The binder covers a patch of β-strands and adjoining loops on a Bacillus proteinase inhibitor I42 chagasin domain-containing protein, where isoleucines and a proline lie among histidines. The target sequence may represent just one domain, and the binder is a 119-residue nanobody. All structures and binding effects described here come from computation rather than measurement.

Target: MSHSQPLLILTQKDHGKIIPLHIGQVFSIQLIENPTTGYRWTVCTIPEVHLLTEKFQSYSISEEAIGHTGIRLFQFQVIHTGIHELQFKHWREWQGEASIIEKFQVCLHII

Starting nanobody: QVQLQESGGGLVQAGGSLRLSCAASGSVSSIYHNGWYRQAPGKEREFVAAITRGGRTSYRDSVKGRFTISRDNAKNTVYLQMNSLKPEDTAVYYCAAVTDEGGEPDVYWGQGTQVTVSS

In silico complex, binder last:
């Protein structure tokens, strides 16, 4: 009997937490971003997870608010057991590490 | 439920060594991962080391080569051997256990043990 679990959604408030997961589990990380500033969240990939979806969802419902503040959404599937930090940078990637304005990380414990 | 009790903390000069212990009791057969985390004053708690049920280890980059995690299954005890200690290692060290009972994972924490490394 496979167990059915609600989608686990993590936000900035979960920074630094231990996140226990199972093989095959799908989870989401949702981070606040204003892409009109040129700053974007990117993930440092790890072998334990596979990125399924990355998209931006405007915080405002209005279509005229394109490029305003919203949520950068990452969705992952767990594919290997292990223990690894999953890390994100909020930066202008073309400007390199000196442009990082924020980091986000969680410690995945995959069983 | 799992209960965790740390011991072995203390004051040590830079370059010295300490061995932390984390004794587990309760539903210990449900433990899949054991780990050590630390929190220095004014800082977020951070990962230090972890070990899986199968013995695979993982370490924070800044402690690789200096710290070793191990487990004695007969005693239900996890150890952190800390060598070549630096003042930057000063923190409260917490052990953690990640459990799974019937597909419902959970995280348990000890109360912490102070490690102070003097220069």
């Amino acid at each position: 009997m496979s167990h059915s679990q609600p989608l686990l959604i993590l936000t900035q408030k979960d920074h630094g937490k231990i996140i226990p997961l199972h093989i095959g589990q799908v989870f989401s990380i949702q981070l606040i971003e204003n892409p009109t500033t040129g700053y974007r969240w990117t993930v440092c990939t790890i072998p334990e997870v596979h990125l399924l979806t990355e998209k931006f969802q405007s915080y405002s419902i209005s279509e005229e608010a394109i490029g305003h503040t919203g949520i950068r959404l990452f969705q992952f599937q767990v594919i290997h057991t292990g223990i690894h930090e999953l890390q994100f940078k909020h930066w202008r990637e073309w400007q390199g590490e000196a442009s990082i304005i924020e980091k986000f990380q969680v410690c995945l414990h995959i069983i | 439920q799992v209960q965790l009790q740390e011991s072995g903390g203390g004051l040590v000069q830079a370059g010295g060594s300490l061995r932390l212990s984390c004794a587990a009791s309760g539903s210990v057969s449900s433990i899949y991962h054991n780990g050590w985390y630390r929190q220095a004053p004014g800082k977020e708690r951070e990962f230090v080391a972890a070990i899986t049920r199968g013995g695979r280890t993982s370490y924070r980059d800044s402690v690789k080569g200096r710290f070793t995690i191990s487990r004695d299954n007969a005693k239900n005890t996890v150890y952190l051997q800390m060598n070549s200690l630096k003042p930057e290692d000063t923190a409260v060290y917490y052990c953690a256990a990640v459990t799974d009972e019937g597909g419902e994972p959970d995280v348990y924490w000890g109360q912490g043990t102070q490690v102070t490394v003097s220069s």

Numbering runs sequentially along each chain and follows no antibody scheme. Each mutant is made from, and compared with, the incumbent, meaning the best design so far.

## V98I

The binder's V98, in CDR3, rests against target H109. Is the V98I mutant predicted to be a stronger binder than the incumbent, or a weaker one?

Neither; it is predicted to bind about equally, and the starting design stays. Isoleucine keeps the contact and also reaches target I18, with no evident benefit.

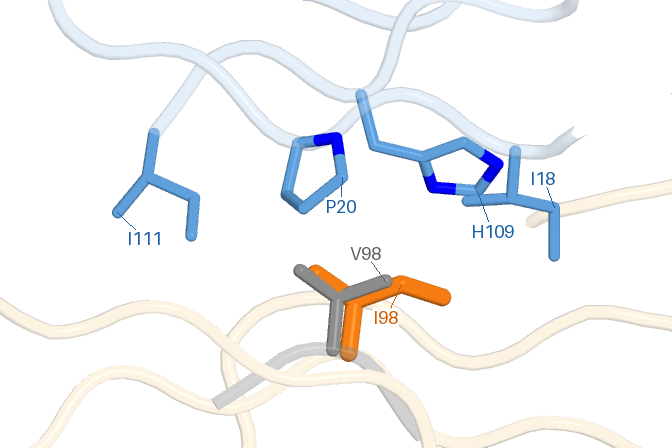
V98I, with the old side chain gray, the new one orange, and target I18, P20, H109 and I111 blue. The close-ups each come from a single predicted structure, whose polar contacts are dashed; a bond that most other predictions lack is treated as absent in the text.

## S58I

In CDR2, S58 touches target I83 and hydrogen-bonds to its backbone. Is modelled binding enhanced by S58I?

No, it is greatly diminished, and serine stays. The mutant has no reliable placement on the target. Isoleucine branches close to the backbone, a shape that may fit poorly here.

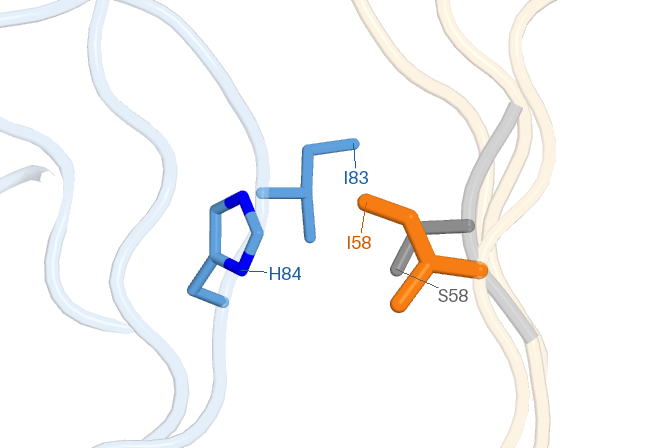
S58I beside target I83 and H84.

## A50T

A50, also in CDR2, lies against target I83. Is the A50T mutant expected to keep, gain or lose binding?

It is likely to lose a great deal, so alanine remains. No convincing complex emerges, perhaps because this spot has little room for more than a methyl group.

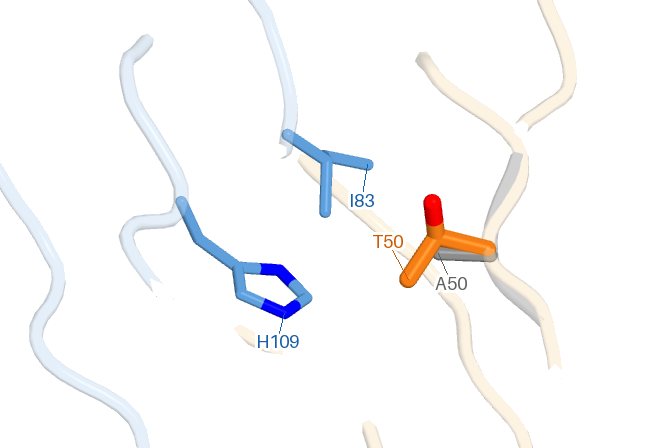
A50T laid onto the earlier design's pose, with target I83 and H109.

## T99S

T99 in CDR3 only grazes target I111. Is T99S expected to increase affinity?

No; a decrease is expected, and the substitution is dropped. The binding arrangement becomes uncertain. So faint a contact hardly explains the loss, though threonine may help shape the loop.

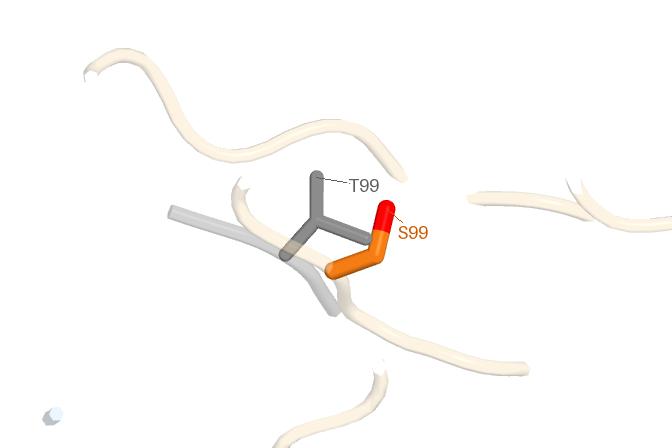
T99S, with no target residue near enough to draw.

## P105L

P105 in CDR3 meets target P20 and H22. Which better describes the prediction for P105L: stronger binding than the incumbent, or weaker?

Stronger, and this mutant becomes the incumbent. Leucine holds both contacts and adds target L21, suggesting that a longer, flexible hydrophobic side chain covers this strand more fully.

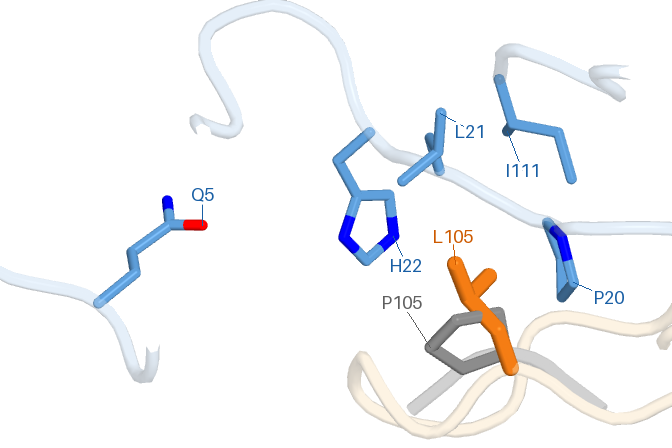
P105L with target Q5, P20, L21, H22 and I111.

## E101I

The binder's E101, in CDR3, has no lasting contact with the target. Does E101I enhance predicted binding?

No, it is essentially unaltered, and glutamate stays. Isoleucine finds no steady partner either, so its hydrophobic surface presumably goes unused.

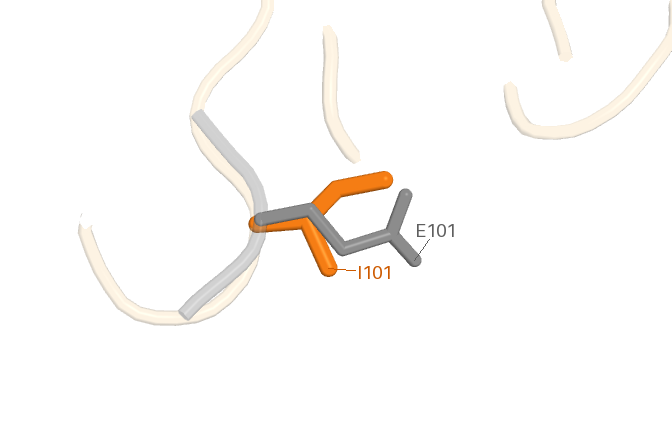
E101I, with no target residue within drawing range.

## H33L

H33 in CDR1 sits against target I83, H109, I110 and I111, and hydrogen-bonds to H109. Should we expect H33L to keep, gain or lose binding?

A large loss is expected, so histidine is retained. The mutant cannot be placed with confidence. Leucine offers neither a flat ring nor a side-chain hydrogen bond, and either could matter.

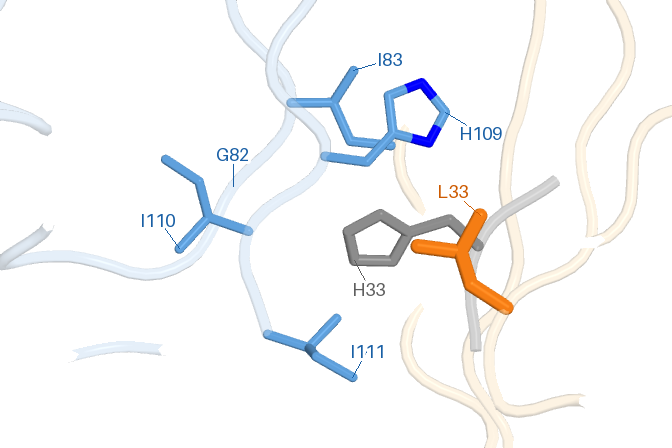
H33L among target G82, I83, H109, I110 and I111.

## G103Y

G103 in CDR3 just brushes target H22. Is affinity expected to rise with G103Y?

No; it is expected to fall, and glycine stays. Tyrosine reaches H3 near the target's N-terminus, but that contact may not repay the loss of glycine's backbone freedom.

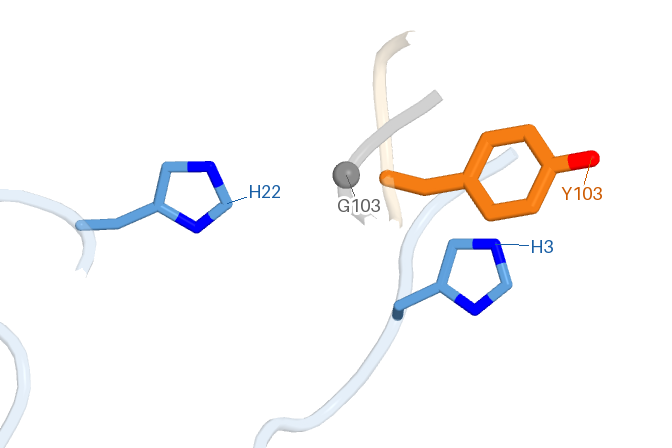
G103Y with target H3 and H22.

## V107L

The binder's V107, in CDR3, spans target I18 and P20. Is V107L modelled as a stronger binder than the incumbent, or a weaker one?

A weaker one, and it is set aside. Leucine keeps target I18 but loses P20, which the binder's V98 now touches. The compact valine seems to fit this pair better.

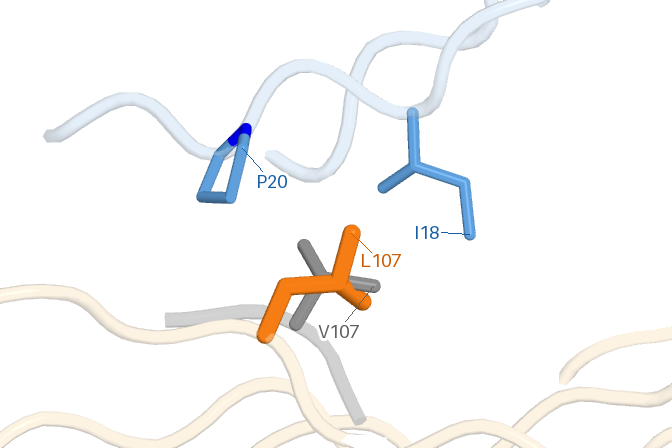
V107L beside target I18 and P20.

## S58Y

The incumbent still has S58, which contacts target I83 and hydrogen-bonds to its backbone. Is computed binding enhanced by S58Y?

Yes, and S58Y joins P105L in the incumbent. Tyrosine lies across target G82, I83 and H84. The serine's hydrogen bond disappears, as does one from binder R56 to the backbone of target T81. The broad ring probably more than compensates, in a way the branched isoleucine cannot.

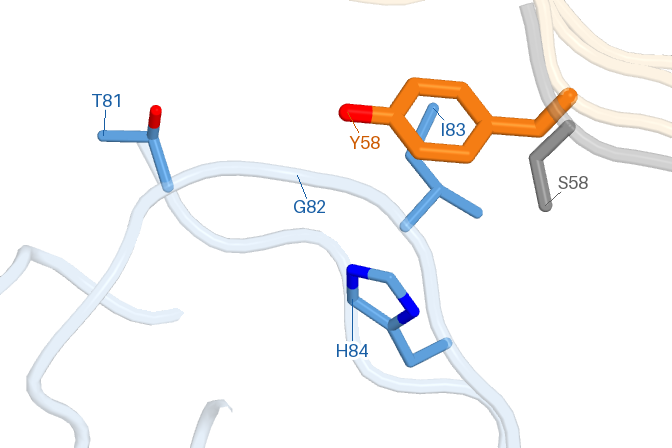
S58Y with target T81, G82, I83 and H84.

## L105P

The binder's L105 covers target P20, L21 and H22, and L105P restores the original residue. Is this mutant likely to keep, gain or lose binding?

It is predicted to lose binding, so leucine stays. Proline touches target P20 and H22 but misses L21, supporting the idea that leucine's reach also helps with Y58 present in the binder.

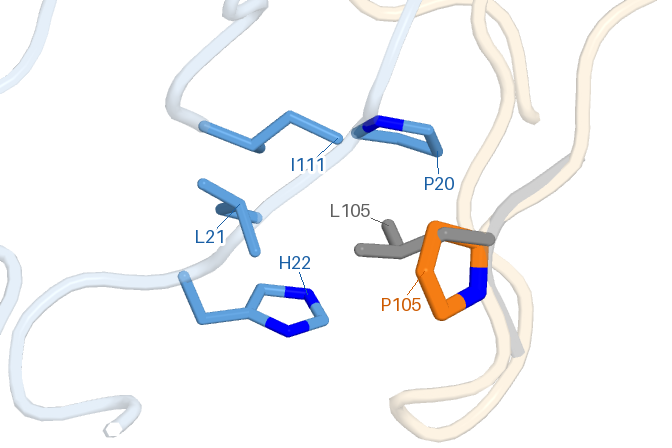
L105P with target P20, L21, H22 and I111.

## Y32E

Y32 in CDR1 leans on target I111. Is Y32E expected to increase affinity?

No; little change is expected, and tyrosine remains. Glutamate touches the same residue, which suggests that this contact does not require an aromatic ring.

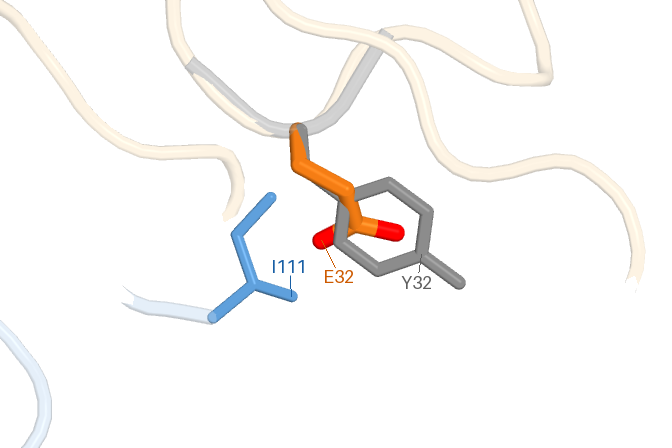
Y32E beside target I111.

## G103N

The binder's G103 makes only glancing contact with target H22. Does G103N give a stronger or a weaker predicted binder?

A much weaker one, leaving the incumbent unchanged. Asparagine forms no persistent target contact, so the cost may lie in the shape of the loop.

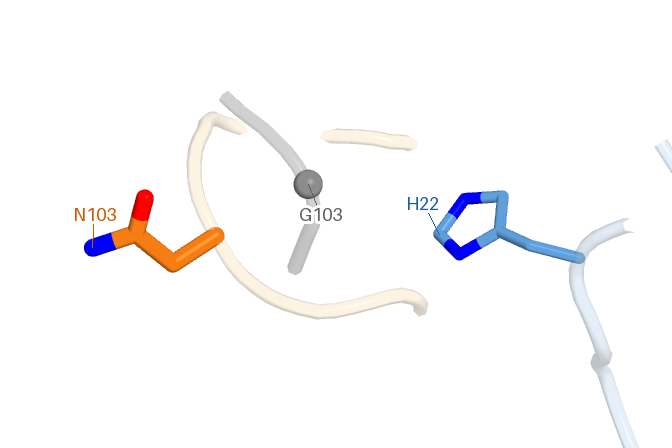
G103N near target H22.

## G103L

G103L puts a hydrophobic side chain on the same binder glycine, at the fringe of target H22. Is modelled binding enhanced?

No, it is sharply diminished, and glycine is kept. No dependable bound structure results. With aromatic, polar and aliphatic replacements all faring worse, the loop probably needs glycine's flexibility or small size.

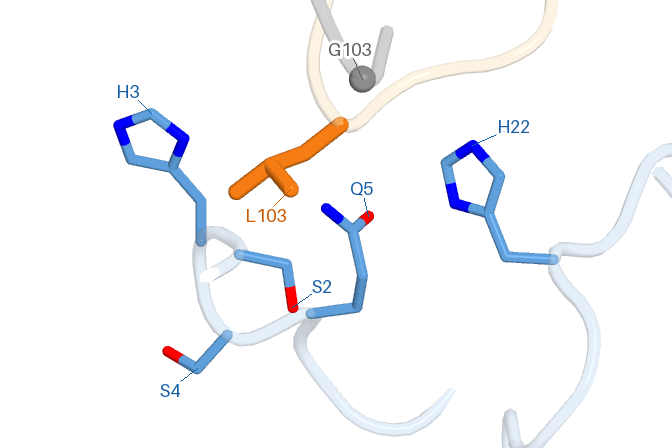
G103L laid onto the earlier design's pose, with target S2, H3, S4, Q5 and H22.

## A50L

The methyl group of binder A50 touches target I83. Would A50L be expected to keep, gain or lose binding?

It is likely to lose heavily, and it is not carried forward. Its position on the target is unresolved. Since threonine and leucine differ in polarity yet both fare badly, crowding is the simplest inference.

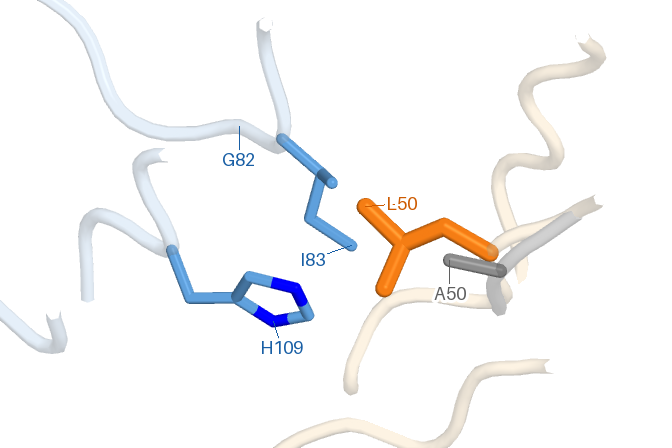
A50L laid onto the earlier design's pose, with target G82, I83 and H109.

## V107M

The binder's V107 rests on target I18 and P20. Is V107M predicted to raise affinity?

No; a decrease is predicted, and valine stays. Methionine keeps both partners, and binder V98 gains target P20, so the contacts alone do not explain the result. As with leucine, a longer, more mobile chain may sit less snugly.

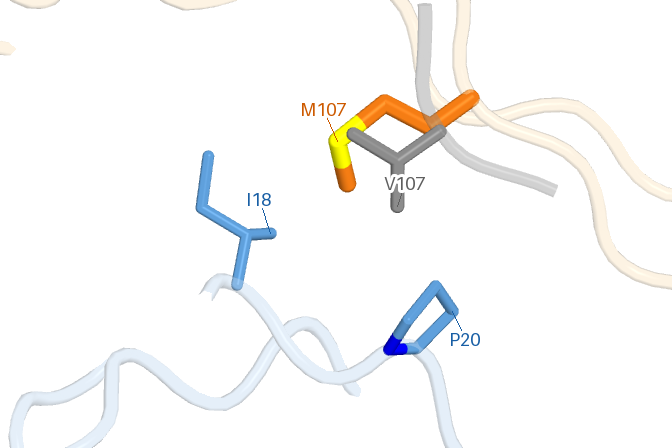
V107M beside target I18 and P20.

## A96I

A96, at the base of CDR3, scarcely reaches target I18. Is A96I computed to bind more strongly than the incumbent, or more weakly?

More strongly, making S58Y/A96I/P105L the incumbent. Isoleucine now packs against target I18, plausibly filling space that alanine leaves empty. The gain comes even though binder A50 loses touch with target I83.

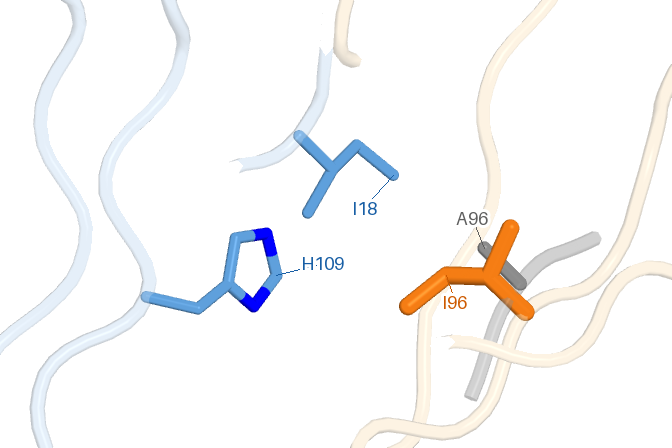
A96I with target I18 and H109.

## Y58E

In this incumbent, Y58 lies over target G82 and I83. Does Y58E enhance predicted binding?

No, it is greatly diminished, and tyrosine stays. Glutamate touches only target I83, which binder A50 also regains. A charged side chain is probably a poor replacement for a ring on this nonpolar surface.

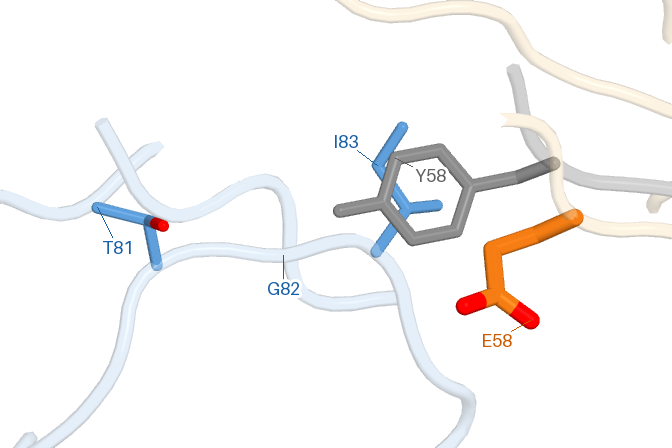
Y58E with target T81, G82 and I83.

## L105Y

The binder's L105 contacts target P20, L21 and H22. Is L105Y expected to keep, gain or lose binding?

A severe loss is expected, so leucine remains. The mutant yields no trustworthy binding geometry. The site seems to reward leucine's reach over proline's without accommodating a large, rigid ring.

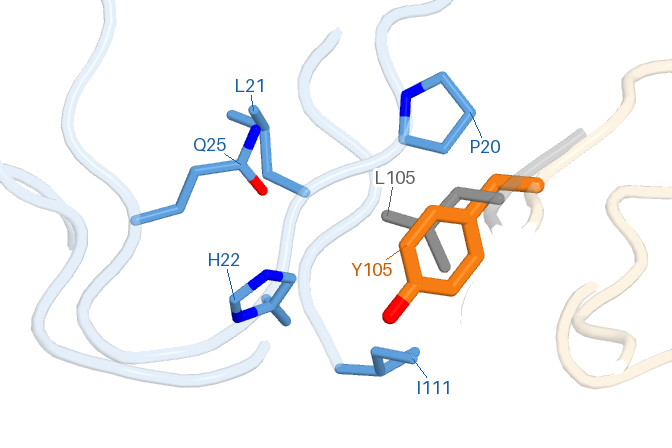
L105Y with target P20, L21, H22, Q25 and I111.

## The best design and what the target favors

The best design overall is S58Y/A96I/P105L. It is predicted to bind far better than the starting nanobody, and its interface is modelled with confidence.

Final nanobody: QVQLQESGGGLVQAGGSLRLSCAASGSVSSIYHNGWYRQAPGKEREFVAAITRGGRTYYRDSVKGRFTISRDNAKNTVYLQMNSLKPEDTAVYYCIAVTDEGGELDVYWGQGTQVTVSS

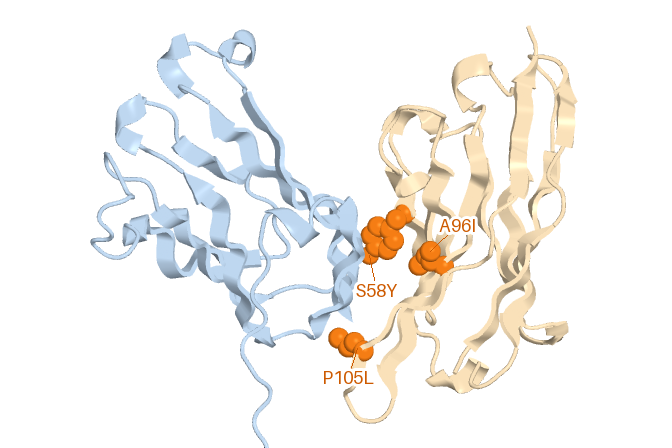
The final complex, with the target pale blue, the binder pale orange, and the S58Y/A96I/P105L side chains as orange spheres.

The predictions favor well-fitted aliphatic side chains along the target strand from I18 to H22. On the binder, that means isoleucine at 96, leucine at 105 and valine at 107, with framework Y37 and W109 also covering target I18. Over target G82 and I83, they favor tyrosine at binder position 58, even at the cost of hydrogen bonds, along with a small alanine at 50. Binder F47 adds packing against target I83 and C107.

The target's histidines have polar partners in the model. Binder H33 and Y37 hydrogen-bond to target H109, binder D100 to target H22, and binder E44 to target H15. Of these binder residues only H33 is tested, and the predictions strongly prefer it to leucine.

In the binder, the predictions argue against enlarging A50, replacing G103, lengthening V107 or trimming T99 to serine. They also disfavor isoleucine or glutamate at 58, and proline or tyrosine at 105. V98I, E101I and Y32E make little difference. Added hydrophobic bulk appears to help only where it reaches the target and matches the shape of the space available.